Side-chain changes in a minibinder against a DUF1491 family protein

The target is a DUF1491 family protein from an uncultured Roseobacter sp.

Target sequence: MARLTARFWIDAYLARLRTQDIPAFIVTHGDDTAGSVLVKVNQLDGQATVYQRSYNLLDDKQSWAILEQGDEVQVDASIARQRGFDPDIWVVEVEDRQGRHLLDQPGMA

Starting binder sequence: MSISVLASRKKGNKYSLNLEVDGEMEWYQVAIEDGRLTELSSREDYNPEIARFIVDYLRENYGADSGSDYRQLRFRRQ

The predicted pose of the binder on its target:
Amino acid sequence: MARLTARFWIDAYLARLRTQDIPAFIVTHGDDTAGSVLVKVNQLDGQATVYQRSYNLLDDKQSWAILEQGDEVQVDASIARQRGFDPDIWVVEVEDRQGRHLLDQPGMA
Amino acid sequence: MSISVLASRKKGNKYSLNLEVDGEMEWYQVAIEDGRLTELSSREDYNPEIARFIVDYLRENYGADSGSDYRQLRFRRQ
Repeated sequence: MARLTARFWIDAYLARLRTQDIPAFIVTHGDDTAGSVLVKVNQLDGQATVYQRSYNLLDDKQSWAILEQGDEVQVDASIARQRGFDPDIWVVEVEDRQGRHLLDQPGMA
Repeated sequence: MSISVLASRKKGNKYSLNLEVDGEMEWYQVAIEDGRLTELSSREDYNPEIARFIVDYLRENYGADSGSDYRQLRFRRQ
């Protein structure tokens, strides 16, 4: 099965979130084809978490791992550092009071 | 042209919008300076029909008072 472009993956992810009435926004538009993706989950109470893909070289599996968690200002600073290192990076912000993000569903890695 | 709003928000000095334009998702931001809308930005090419739609939407749904015509917004392609 061919690997999805970054833009196609993000469109599918946003559509999935819409089915659960979870709003999400593109904060940073990265490279359409091969851009890495950061997902910020904003719990709307001053707390946030940002996820990045993590590869396990031993079993060749991809998963979403926490890059930073805490106050939104702290999380935003971490995201800004990543954008400074990688100008092709996408940032998607998901808003949910319960912290739902759906990244742990099958096929989302 | 068919335009609908999938999601929108106001955060800081920006409005962010996810639109569906003729069945495709597009993302837009509108900057606010001194209580006025000043700049529309997107990865898409400028389209005055979409710009007008966005300004009207923000006025109706957020009470945004641009004080200016959508044609006076700066446009920045990201």

Every structure here is computed, and every statement about binding comes from a prediction for the interface, not from a measurement.

Step 1. R9N + W27D makes predicted binding much weaker. In the starting binder, Arg9 on the first strand lies against target Phe25 and forms salt bridges with Glu93 and Glu95, while Trp27 on the third strand covers target Asp11, Leu14 and Ile26. The variant has no reliable pose, so its contacts are unknown. Asparagine lacks arginine's reach and charge, and aspartate would put an acid near Asp11 in place of a large ring, so either change could be responsible. The starting binder remains the best design so far.

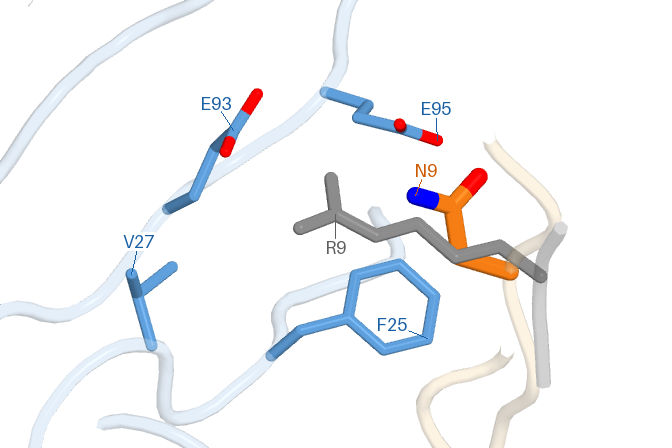
R9N, laid onto the earlier design's pose near target Phe25, Val27, Glu93 and Glu95, with the old side chain gray, the new one orange and target residues blue. Dashes in these pictures mark polar contacts in a single prediction; the text counts only contacts that most of the models share.

Step 2. With K11H + M25R, computed binding goes down. Binder Lys11, on the first strand, pairs with target Glu72 and Glu93, although it also sits near the like charge of Lys40. Binder Met25, on the third strand, rests on target Leu14 and Ala15. The model cannot place the variant with confidence. A mostly neutral histidine probably gives up the salt bridges, and arginine brings charge to a nonpolar patch. Neither change is kept.

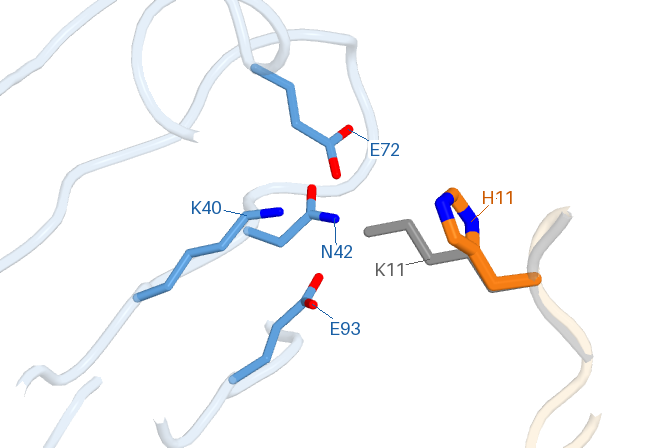
K11H, overlaid on the earlier pose, with target Lys40, Asn42, Glu72 and Glu93.

Step 3. L6Q + N18S is expected to hurt. The binder's Leu6 leans on Arg18 in a target helix, and its Asn18, on the second strand, only grazes target Ala24. Glutamine is more polar than leucine and serine is shorter than asparagine, so both contacts may suffer, but the new pose is too uncertain to tell. The pair is dropped.

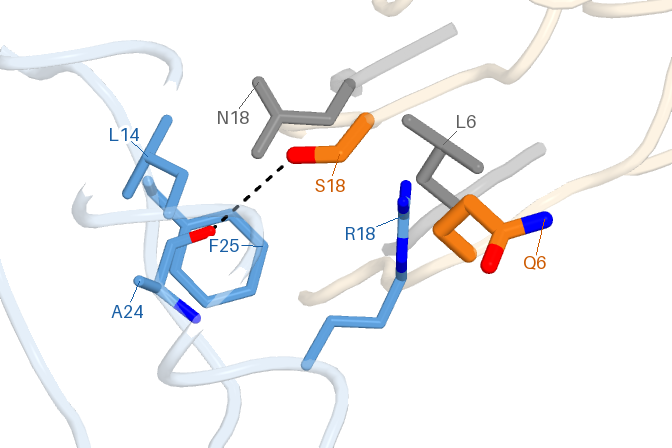
N18S and L6Q beside target Leu14, Arg18, Ala24 and Phe25.

Step 4. The modelled interaction gets far weaker with R9H + R43Q, and no dependable pose emerges. Binder Arg43 sits in a loop against target His29, a contact glutamine might plausibly keep. Histidine at position 9, however, is probably too short and too weakly charged to bridge target Glu93 and Glu95. Suspicion again falls on the loss of Arg9, though it is not tested alone. The starting binder stays.

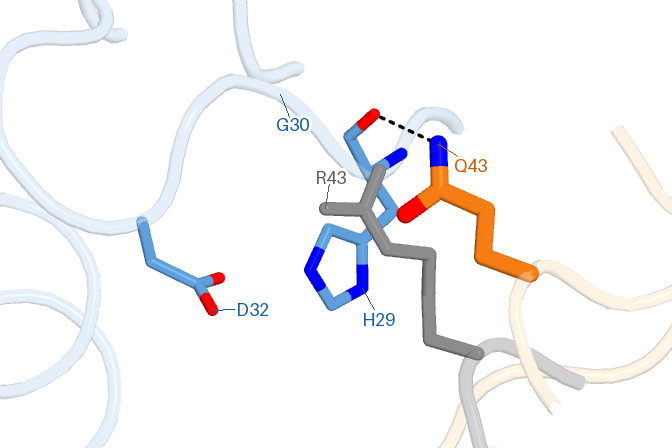
R43Q next to target His29, Gly30 and Asp32.

Step 5. R9W + Q29K is predicted to destabilize the complex severely. Binder Gln29, on the third strand, has only a light contact with target Ile26 and Val27, so the more obvious loss is at Arg9. Tryptophan could in principle stack on target Phe25, but it offers no charge to the two glutamates. With the placement unresolved, this remains an inference, and both changes are discarded.

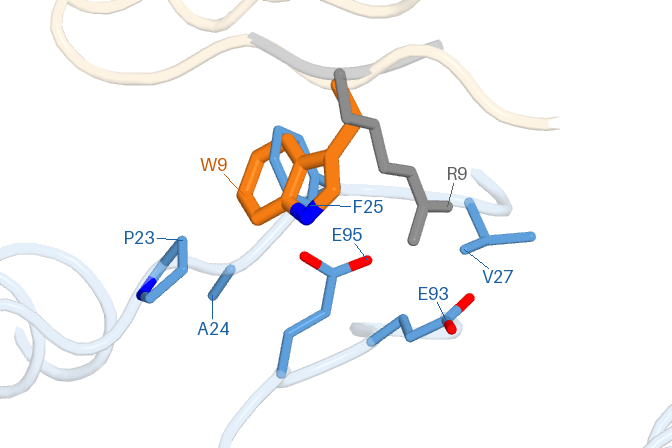
R9W, superimposed on the earlier pose, among target Pro23, Ala24, Phe25, Val27, Glu93 and Glu95.

Step 6. S16H + E44S makes predicted binding stronger. On the binder's second strand, Ser16 hardly reaches target Phe25, whereas His16 packs against it. In the loop, binder Glu44 gives up its salt bridge with target Arg7, and Ser44 finds no lasting partner. Fuller coverage of the phenylalanine by a second ring is a plausible source of the gain, although the two changes are not separated. Both are carried forward in the new best design so far.

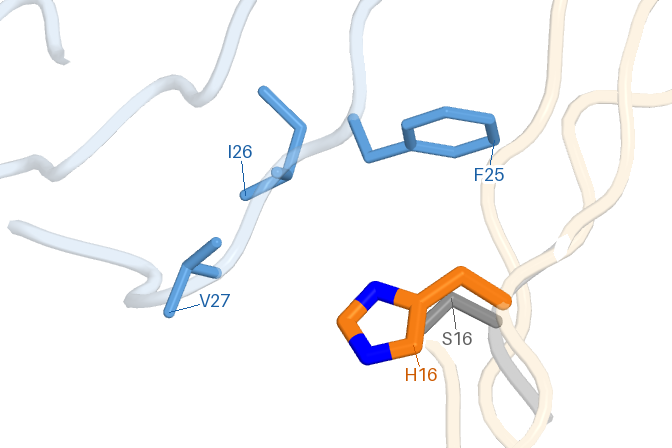
S16H beside target Phe25, Ile26 and Val27.

Step 7. Computed binding falls steeply with L6M + S8Q, leaving no trustworthy pose. Both positions are on the binder's first strand, where Leu6 meets target Arg18 and Ser8 just brushes Phe25. Methionine keeps the nonpolar character of leucine, and the larger glutamine might crowd the strand, but these modest contacts do not explain so large a loss. The step 6 design stands.

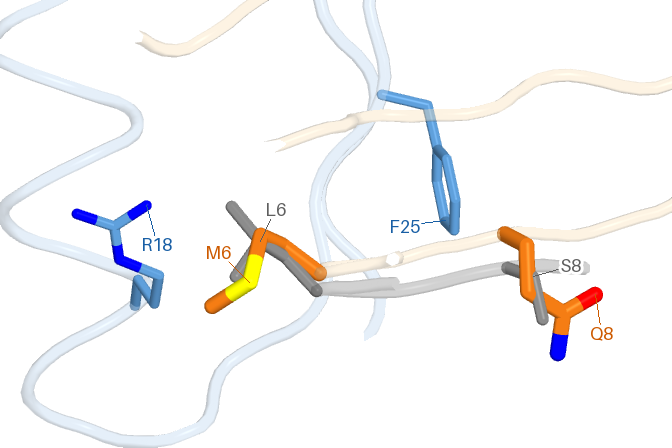
L6M and S8Q with target Arg18 and Phe25.

Step 8. L6I + S8G is expected to hurt a great deal. The same light contacts with target Arg18 and Phe25 are at stake, and again the binder cannot be placed reliably. Isoleucine branches closer to the backbone than leucine, and glycine tends to loosen a strand. Since both a larger and a smaller residue at position 8 accompany large predicted losses, serine may suit the local structure, but Leu6 changes each time too. Nothing is kept.

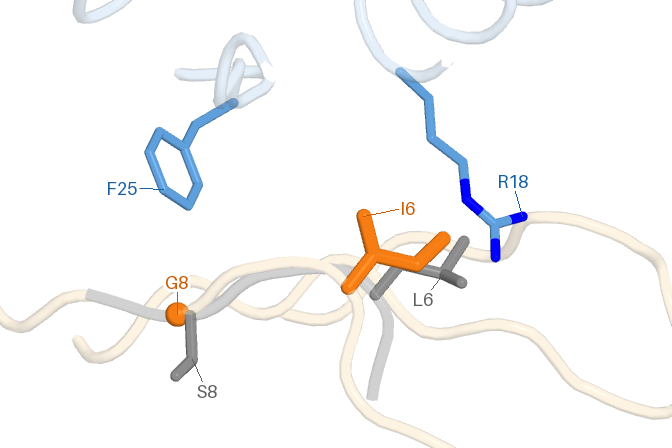
L6I and S8G with target Arg18 and Phe25.

Step 9. Under L6K + H16R, the modelled interaction gets much weaker. Lysine puts a positive charge where binder Leu6 touches target Arg18, and arginine replaces the compact His16 ring on target Phe25 with a long, flexible chain. Either could disturb the fit, and the uncertain pose does not distinguish them. The pair is set aside.

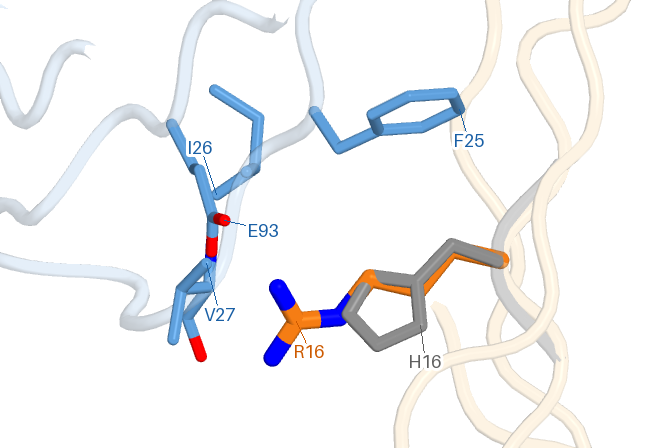
H16R, laid over the earlier pose, with target Phe25, Ile26, Val27 and Glu93.

Step 10. L6K + R43V leaves predicted binding about the same. Binder Lys6 keeps only a faint contact with target Arg18. In the best design so far, binder Arg43 touches target His29 and pairs with Asp32, but lies close to the positive Arg7. Val43 keeps the His29 contact and sheds both charge interactions, which may roughly cancel. Elsewhere, binder Trp27 gains a contact with target Trp90, and Met25 loses one with Leu14. Lys6 is tolerated here, which suggests that H16R is the larger problem in step 9. The step 6 design is retained.

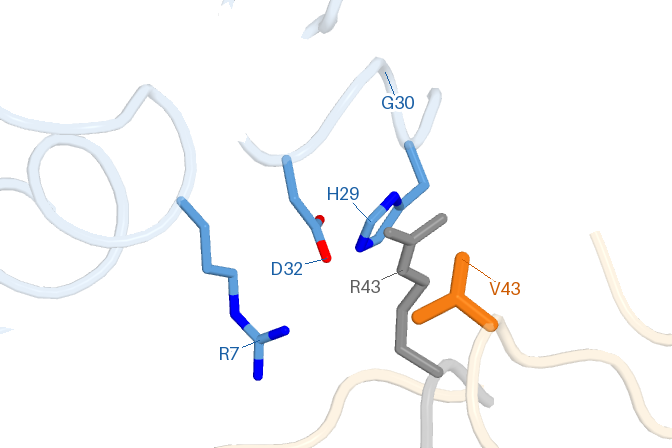
R43V near target Arg7, His29, Gly30 and Asp32.

Step 11. R9F + H16E sends computed binding sharply down, with no credible pose. Both binder positions normally press on target Phe25. Phenylalanine cannot replace the salt bridges of Arg9, and glutamate removes the His16 ring while adding negative charge near a strand surface that already carries Glu93 and Glu95. Both effects may contribute, and neither change goes forward.

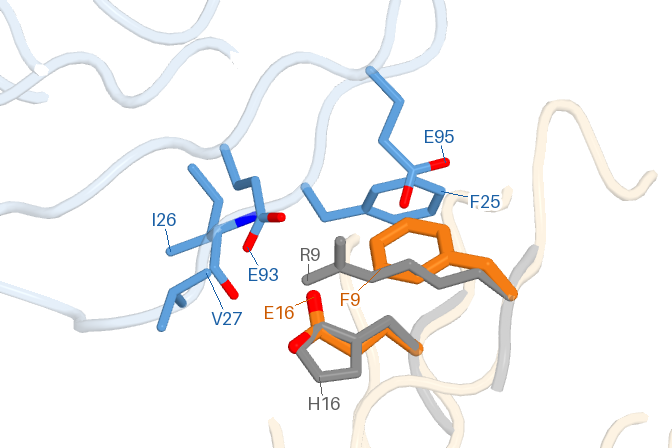
R9F and H16E, placed on the earlier pose, with target Phe25, Ile26, Val27, Glu93 and Glu95.

Step 12. R43E + Y46K is predicted to stabilize the complex. Binder Glu43 forms a salt bridge with target Arg7, where Arg43 held a like charge, though the contacts with His29 and Asp32 go. Neither tyrosine nor lysine at loop position 46 touches the target consistently, and binder Trp27 loses its contacts with Asp11 and Leu14. Turning repulsion from Arg7 into attraction is the likeliest explanation, but an indirect effect of Lys46 is possible. Both changes join the best design so far.

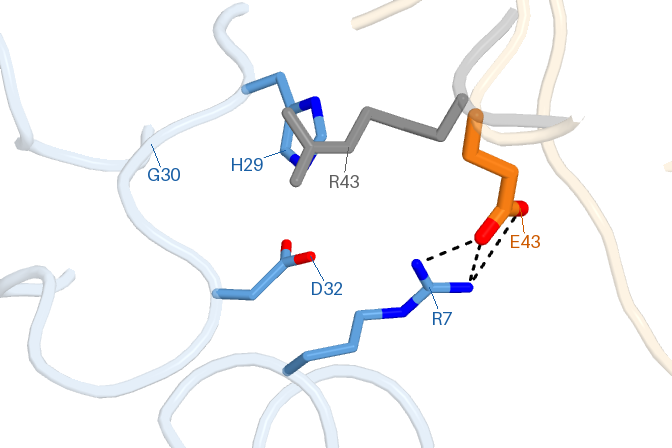
R43E near target Arg7, His29, Gly30 and Asp32.

Step 13. Predicted binding is far weaker with L6F + Q29V, and the pose becomes unreliable. By now binder Gln29 hydrogen-bonds to the backbone of target Ile26 and Val27, which a valine side chain cannot do. Phenylalanine may also be too bulky for the place Leu6 occupies against target Arg18. The step 12 design stays.

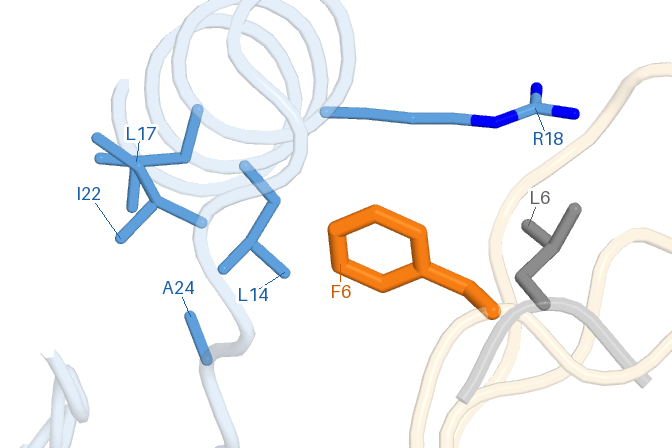
L6F among target Leu14, Leu17, Arg18, Ile22 and Ala24.

Step 14. A7V + R9Y is expected to hurt badly. Binder Ala7 sits against target Phe25, where the extra methyl groups of valine may not fit. Tyrosine, like every other replacement tried for Arg9, lacks a firm positive charge for target Glu93 and Glu95. No convincing pose is available to check either idea, and the pair is rejected.

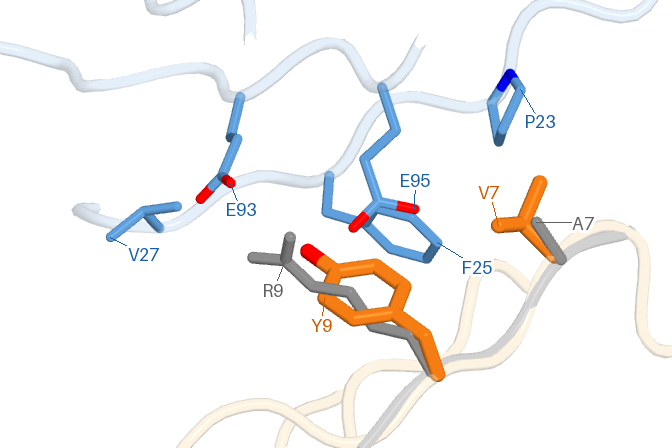
R9Y and A7V, overlaid on the earlier pose, with target Pro23, Phe25, Val27, Glu93 and Glu95.

Step 15. With E43A + Q78Y, the modelled interaction gets weaker. Binder Ala43 loses the salt bridge to target Arg7 and scarcely touches His29. At the binder's C-terminus, Tyr78 packs on and hydrogen-bonds to His29, much as Gln78 does through a backbone hydrogen bond and packing. Binder Trp27 trades a contact with target His29 for one with Asp11. The missing salt bridge is the clearest difference and fits the reading of step 12, so it probably matters. Glu43 and Gln78 stay.

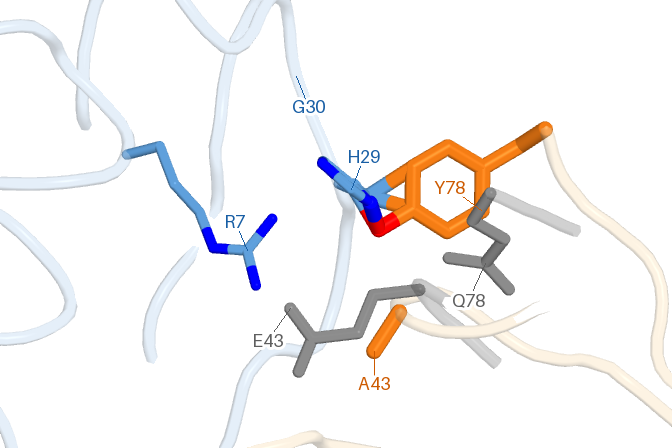
Q78Y and E43A with target Arg7, His29 and Gly30.

Step 16. E24R + W27Y makes computed binding go up by a wide margin. Position 24, on the binder's third strand, has no steady target contact before or after. Trp27 lies against target Ile26, His29 and Trp90, whereas Tyr27 keeps Ile26, packs on the helix residues Arg7 and Leu14, and hydrogen-bonds to Asp11. A smaller ring with a hydroxyl seems well matched to this mixed nonpolar and charged site, though Arg24 may contribute indirectly. Binder Asn18 and Glu43 also gain packing on target Phe25 and His29, respectively, while Gln78 loses its backbone hydrogen bond. Both changes are kept.

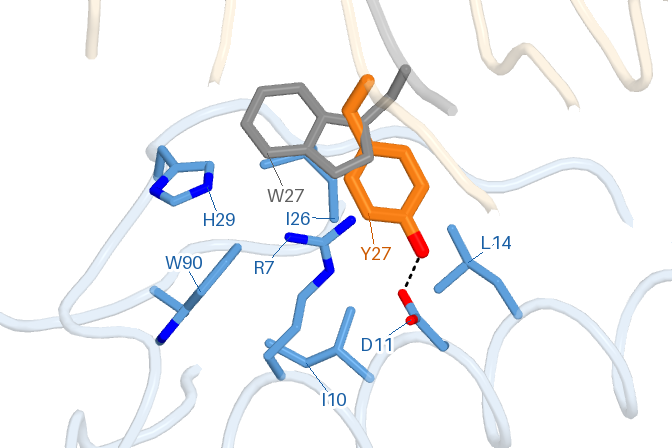
W27Y among target Arg7, Ile10, Asp11, Leu14, Ile26, His29 and Trp90.

The step 16 design is the best overall, with a confidently modelled interface and much stronger predicted binding than the start. It carries S16H + E24R + W27Y + R43E + E44S + Y46K.

Final binder sequence: MSISVLASRKKGNKYHLNLEVDGRMEYYQVAIEDGRLTELSSESDKNPEIARFIVDYLRENYGADSGSDYRQLRFRRQ

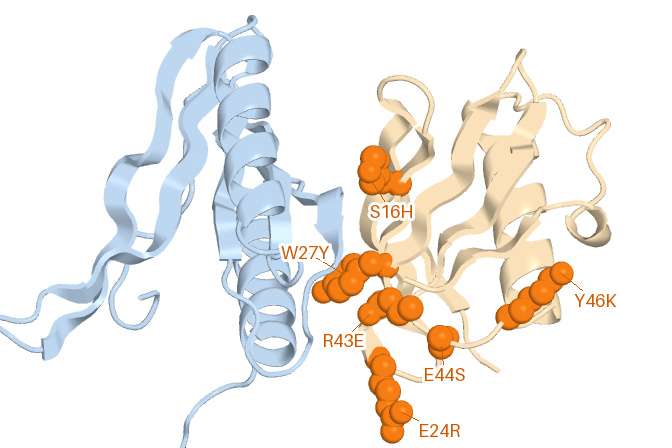
The whole final complex, with the target pale blue, the binder pale orange and side chains that differ from the start as orange spheres.

The predictions favor a binder that surrounds target Phe25 and answers the charges nearby. Around Phe25, that means a small Ala7, a histidine ring at 16, Asn18, which also hydrogen-bonds to the backbone of Ala24, and the long chain of Arg9. Arg9 and Lys11 supply positive charge to target Glu93, Glu95 and Glu72. Against the target's helix, the predictions favor tyrosine at 27, covering Leu14 and bonding to Asp11, with Met25 alongside and an acid at 43 facing Arg7. Gln29 provides hydrogen bonds to the backbone of the target strand.

Because the changes come in pairs, the cautions are inferences. The firmest is to avoid replacing Arg9, since every such variant shows a large predicted loss. The predictions also disfavor a charged residue at 16, aspartate at 27, a positive charge at 43, the loss of Gln29's polar side chain, and changing Leu6 and Ser8 together.